# Recognizing an acidic helix and its neighbouring loops on a restriction endonuclease

An arginine flanked by aspartates stood out on one helix of the target, a restriction endonuclease from Xanthomonadaceae. Nearby loops bearing glycine, proline and threonine completed the site, which faced a helical minibinder of 72 residues.

Target sequence: MVEGKIPVVIAVDQDSTVSAVAEDIEDTTRDFVLKRLAQDLRGLPLEGFVTHLLQCMGYHARQTRKNEPSVDVIAHKDHLGIEPPIIKVQVKSGPGTATDKDVSALYGKLSNGEYGLFVTLGTFSPASRTFEQSKSNLRLIDGDELVELIFNYYEQFDSRHKGLLPLRRIYVPQVLDSD

Starting binder: SEKEEDEKILEAEVKALRAKVEYLKKNGGGSKKERKAYRKEAKKLIRQFRLQGFDPRYIKILKAALAFLKSQ

Folding the sequences together gives this model.
């Protein structure tokens, strides 16, 4: 197939250009979402957005009331909220690095059979990730992981939350991995 | 302060990534899998420095590492 062997320079340049454009769109989109979550949810607190995301994932999630202990969101799978697992969610809305102190504080709030989910727009310290690895009932979601979850469940969002993060689908060329 | 401590944590991550990339430079550029993993790490750090408004000189360091990792 001679047409499939168009000059190598041109084919390599096209493949490199396609890959660079796709990565740039992806990087720009992740930056947009993360910045909106940090700076412009039009009065919605980040834990409110996380509550909606969990609902779209199939959880029965609610923000905690002022007089409830110390977590931002409670989620569970059953409609009545009686059966395990009960998930206690802490949301760090500031972009800073969450430390093992922050994470262990959430862990300390868990009763038997409960799960902890710590969500941040920033990152977790290496000590936090080590702590997470030692606990079977604790998950840490950093800013990049949160953005990925948003992408995965975006079609389930209601119109209000889609309006906060306006995205549309386009076809982006990709280079098939020859290796 | 808390902001200064957060910045130092991320600066340490940049230094660690830079050391990994320097090792690859001296040892044949690394595997395709290693370079891809380090590119993801560099991009993540760039996003965090931008989001948190930290020292932009670290973004320049990360972009240089990223350029090497793309060129192999």

No binder was made or tested; all structures and outcomes were computed. Each step began from the best design so far, called the working design, and every substitution was in the binder.

## Step 1

Phenylalanine went in place of both Glu13 and Gln52, tyrosine in place of Arg47, and methionine in place of Leu51. On the target, Arg47 had formed salt bridges with Asp27 and Asp144, while Leu51 and Gln52 had touched Pro95. Carrying these substitutions, the binder formed a weaker predicted interaction than the starting design. No reliable pose emerged, perhaps because tyrosine could not replace arginine's charge.

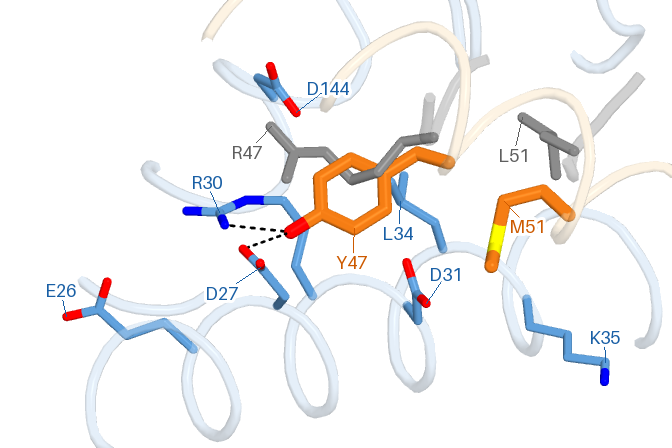
Tyrosine in place of Arg47 and methionine in place of Leu51 near target Asp27, Leu34 and Asp144, with old side chains gray, new ones orange and target residues blue. Dashes in these pictures mark polar contacts in a single prediction; a bond that most other predictions lack is treated as absent in the text.

## Step 2

The binder received threonine in place of Ile9, histidine in place of Leu10, glutamate in place of Lys32 and tryptophan in place of Lys44. Ile9 had touched target Thr97, and the lysines had paired with target Asp177 and Asp142, respectively. The exchange was predicted to leave a weaker binder. Its placement was uncertain, and the loss of positive charge facing acidic residues may have contributed.

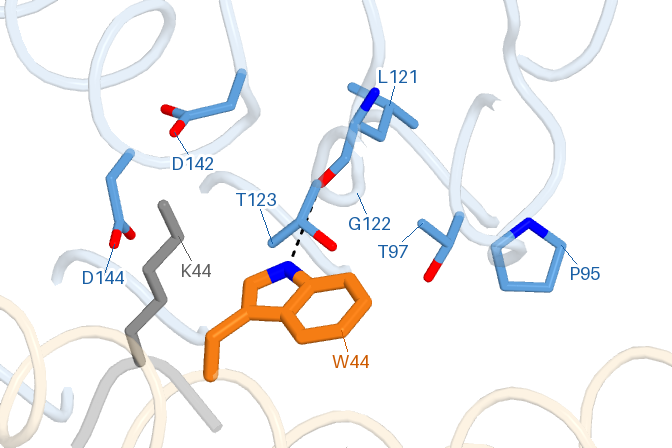
Tryptophan in place of Lys44, near target Asp142 and Asp144.

## Step 3

Histidine in place of Lys32 and lysine in place of Arg47 altered two partners of target aspartates. The binder bearing them was expected to hold less well than the working design. It had no dependable pose; possibly lysine, though positive, could not span two carboxylates as arginine's broad guanidinium group had.

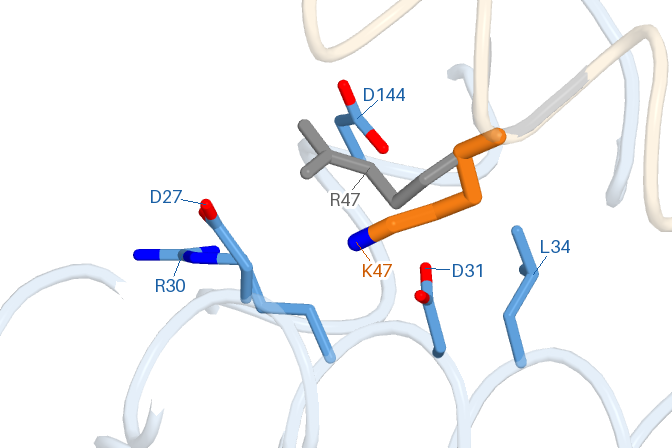
Lysine in place of Arg47, overlaid on the earlier pose beside target Asp27 and Asp144.

## Step 4

Lysine in place of Arg47 returned, with threonine in place of Asp6, glutamine in place of Leu10 and serine in place of Gln52. Asp6 and Gln52 had hydrogen-bonded to the target backbone at Thr97 and Pro95. With these changes, the modelled interaction fell below that of the working design. The geometry was unresolved, so no single cause could be assigned.

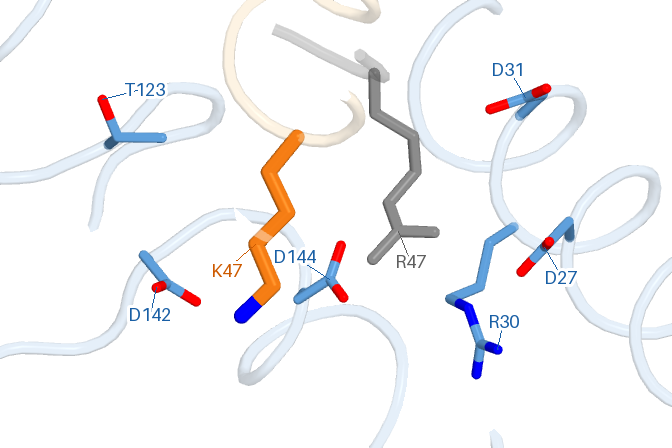
Lysine in place of Arg47, near target Asp27, Asp31 and Asp144.

## Step 5

Asparagine went in place of Asp6, which had rested against target Gly96 and Thr97, and methionine in place of Arg50, the salt-bridge partner of target Asp31. Swapping them in weakened predicted binding. The new contacts could not be established, though losing the charge at position 50 was a plausible cost.

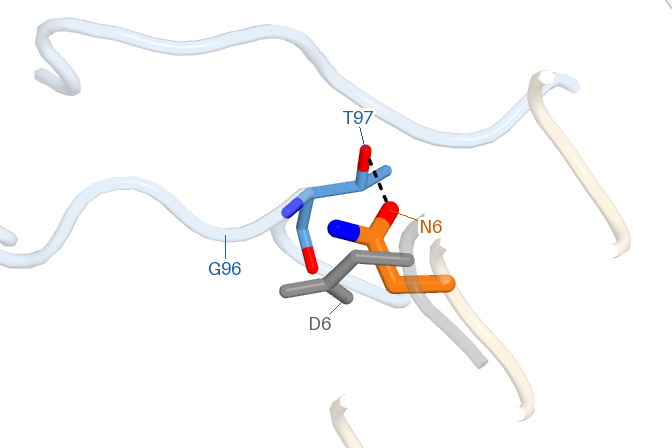
Asparagine in place of Asp6, beside target Gly96 and Thr97.

## Step 6

This step put arginine in place of Glu11, alanine in place of both Lys26 and Lys32, and phenylalanine in place of Gln48. The first two had lacked steady contacts; Lys32 had paired with target Asp177, and Gln48 had bonded to the backbone of target Leu121. The variant was predicted to adhere less well than the working design. It found no convincing pose, perhaps because phenylalanine could not supply that hydrogen bond.

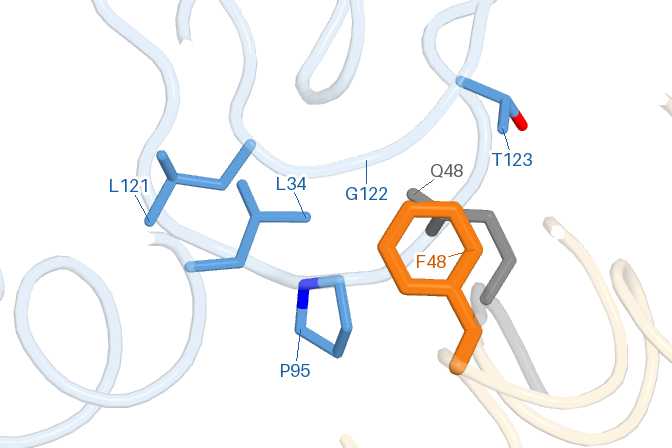
Phenylalanine in place of Gln48, near target Leu121, Gly122 and Thr123.

## Step 7

Serine went in place of Asp6, beside target Gly96 and Thr97, and asparagine in place of Lys43, which had bridged target Glu23 and Asp27. Carrying both, the binder formed a stronger predicted interaction and became the working design.

Ser6 kept the backbone bond to target Thr97, and Asn43 hydrogen-bonded to target Asp27. Elsewhere, binder Lys70 gained a salt bridge to target Asp24, while Lys32 lost its own. Serine may have made the same bond without the cost of stripping water from a charge, but neither substitution was tried alone.

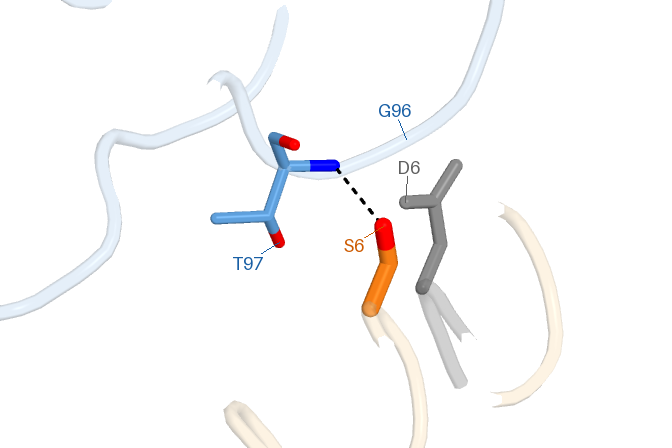
Serine in place of Asp6, beside target Gly96 and Thr97.

## Step 8

Threonine went in place of Ser6, Ile9 and Leu10, all near target Thr97, and histidine in place of Asn43, the partner of target Asp27. These exchanges were predicted to leave a far weaker binder. No pose was trustworthy; three β-branched threonines may have unsettled the first helix.

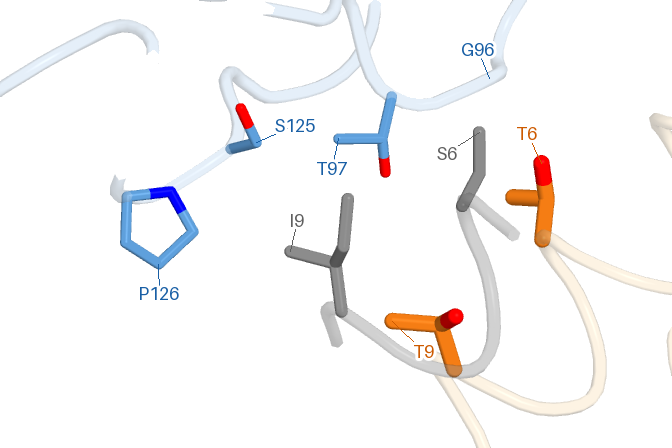
Threonine in place of Ser6 and Ile9, near target Gly96, Thr97 and Pro126.

## Step 9

Aspartate in place of Glu13 and glutamate in place of Ala37 changed positions without steady contacts. Phenylalanine in place of Gln48 and asparagine in place of Gln52 changed residues then bonded to the target backbone at Leu121 and Gly96. The resulting binder was computed to hold less well than the working design.

Phe48 still lay against target Gly122 and Thr123 but lost the hydrogen bond, whereas Asn52 kept its bond and touched target Pro95. Position 48 was therefore the likeliest source of the loss.

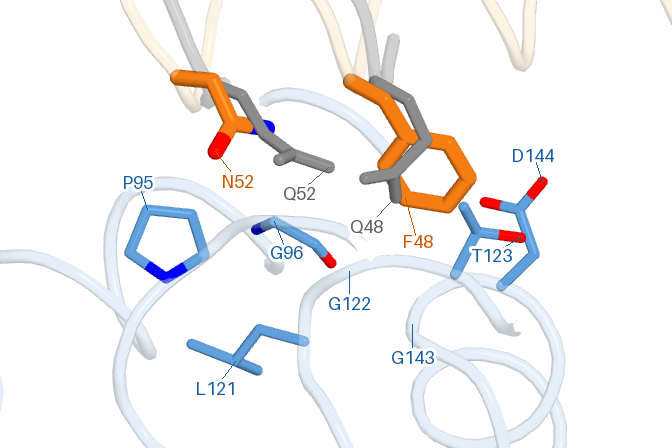
Phenylalanine in place of Gln48 and asparagine in place of Gln52, near target Pro95, Gly96 and Leu121.

## Step 10

Methionine went in place of Arg39 and asparagine in place of Lys44, residues that had paired with target Glu23 and Asp142, respectively. With this pair, the predicted interaction was far weaker than the working design's. No clear pose remained, plausibly because neutral side chains could sustain neither salt bridge.

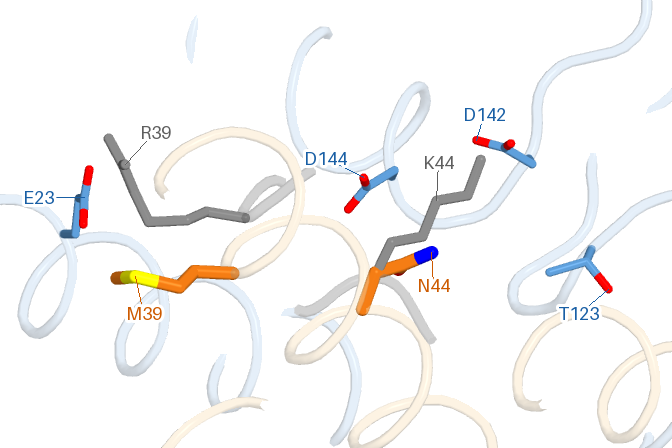
Methionine in place of Arg39 and asparagine in place of Lys44, near target Glu23, Asp142 and Asp144.

## Step 11

The binder took serine in place of Leu10, arginine in place of Asn43, methionine in place of Gln48 and histidine in place of Gln52. Leu10 had only grazed the target; the others had hydrogen-bonded to its Asp27, Leu121 and Gly96. Swapping these in greatly weakened predicted binding. The pose was indeterminate, and disturbing several hydrogen bonds together was a possible cause.

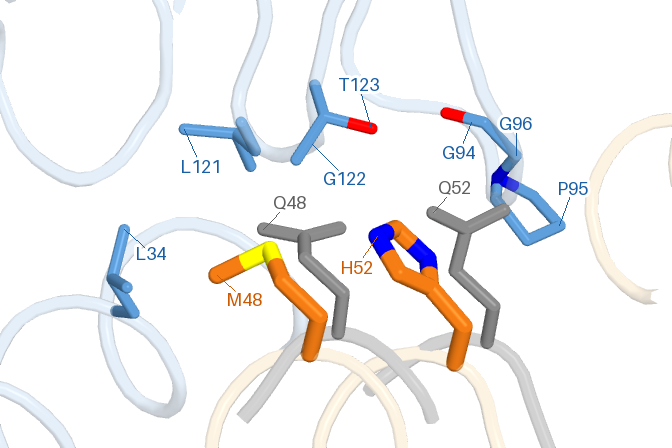
Methionine in place of Gln48 and histidine in place of Gln52, near target Pro95, Gly96 and Leu121.

## Step 12

Tyrosine went in place of Ile9, which had touched only target Thr97, and asparagine in place of Gln52, bonded to target Gly96. The binder bearing both was predicted to hold better than the working design, and replaced it.

Tyr9 spread across target Thr97, Thr99, Ser125 and Pro126. Asn52 bonded to the target backbone at both Pro95 and Gly96, and binder Leu51 gained contact with target Ala38. The broad ring and the shorter amide may both have fitted the loops more closely.

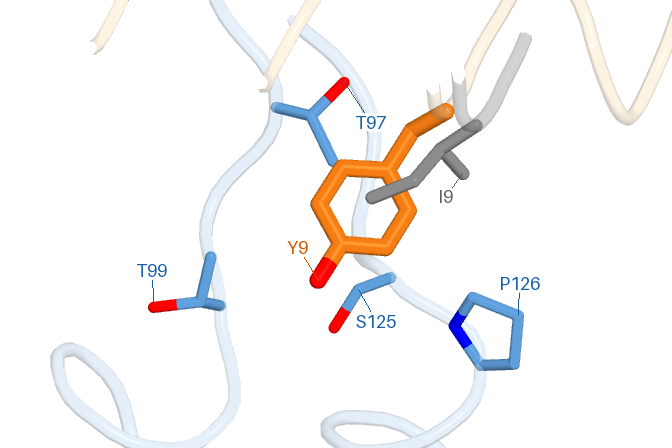
Tyrosine in place of Ile9, near target Thr97, Thr99, Ser125 and Pro126.

## Step 13

Histidine went in place of Lys33, which had brushed target Asp179, and leucine in place of Arg47, the bridge between target Asp27 and Asp144. Carrying these, the binder formed a far weaker modelled interaction than the working design. It could not be placed reliably, probably because leucine offered those carboxylates no partner.

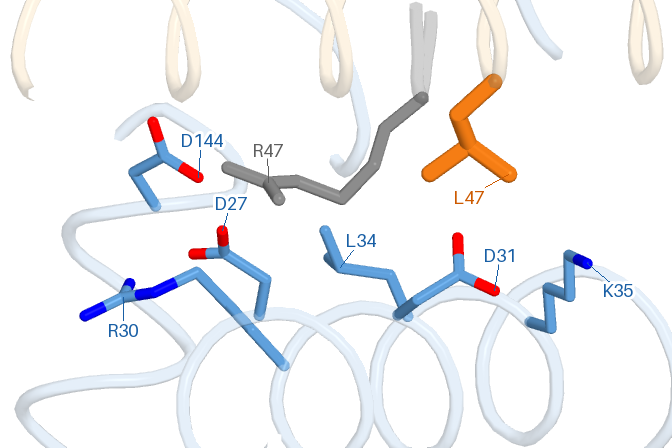
Leucine in place of Arg47, near target Asp27, Arg30 and Asp144.

## Step 14

This step put aspartate in place of Ser6, arginine in place of Tyr9, alanine in place of Lys32 and lysine in place of Asn43. Ser6 and Tyr9 had engaged the target loops, Lys32 had skimmed target Asp177, and Asn43 had bonded to target Asp27. The exchange was expected to leave a much weaker binder. No settled pose appeared; reversing step 7 while removing the aromatic ring may have compounded the loss.

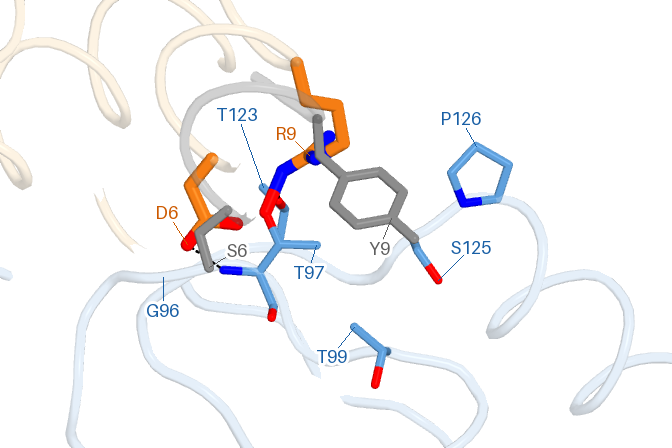
Aspartate in place of Ser6 and arginine in place of Tyr9, near target Gly96, Thr97 and Pro126.

## Step 15

Alanine in place of Lys32 recurred, with tyrosine in place of Asn43, lysine in place of Arg50 and aspartate in place of Gly53. Only Asn43 and Arg50 had made firm contacts, with target Asp27 and Asp31. This binder was predicted to adhere better than the working design, and all four substitutions were kept.

Tyr43 hydrogen-bonded to target Glu23 and lay against both it and Asp27. Lys50 lost the salt bridge, and Ala32 and Asp53 made no steady contact. Tyrosine's reach was a plausible explanation, although its effect was not isolated.

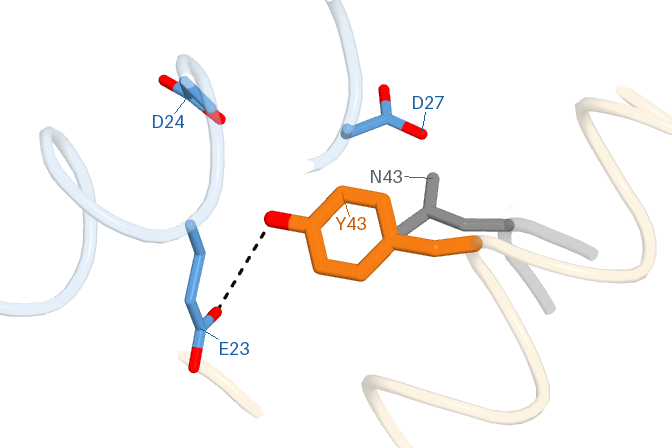
Tyrosine in place of Asn43, near target Glu23, Asp24 and Asp27.

## The design and its site

Step 15 gave the best design overall, with a confidently modelled interface and predicted binding far better than at the start.

Final binder: SEKEESEKYLEAEVKALRAKVEYLKKNGGGSAKERKAYRKEAYKLIRQFKLNDFDPRYIKILKAALAFLKSQ

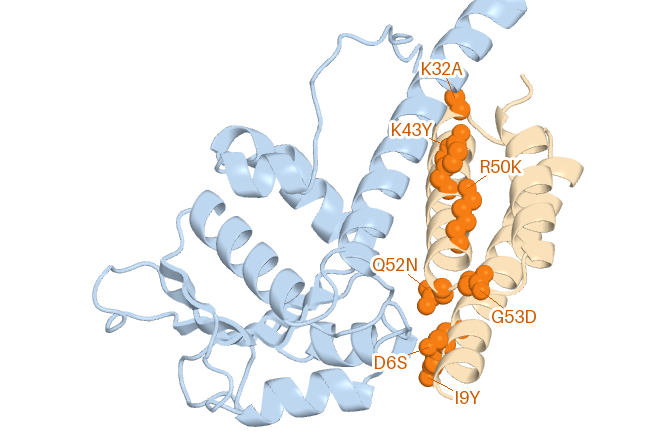
The final complex, with the target pale blue, the binder pale orange and side chains that differ from the start as orange spheres.

Facing the target's acidic residues, the predictions favored positive side chains at particular binder positions: Arg39 for Glu23, Lys44 for Asp142, Lys70 for Asp24, and Arg47 for both Asp27 and Asp144. Charge was not needed everywhere, since the best design had tyrosine at position 43 and alanine at 32.

Facing the target's loops, they favored a small polar Ser6, an aromatic Tyr9, and the amides Gln48 and Asn52 bonded to backbone. The binder's hydrophobic Leu51 sat between helix and loops, against target Leu34, Ala38, Pro95 and Leu121.

The predictions disfavored replacing Arg47, even with lysine, neutralizing Arg39 and Lys44, putting a nonpolar residue at position 48, and crowding the first helix with threonines. Because substitutions always came in groups, each preference for a single residue remained an inference.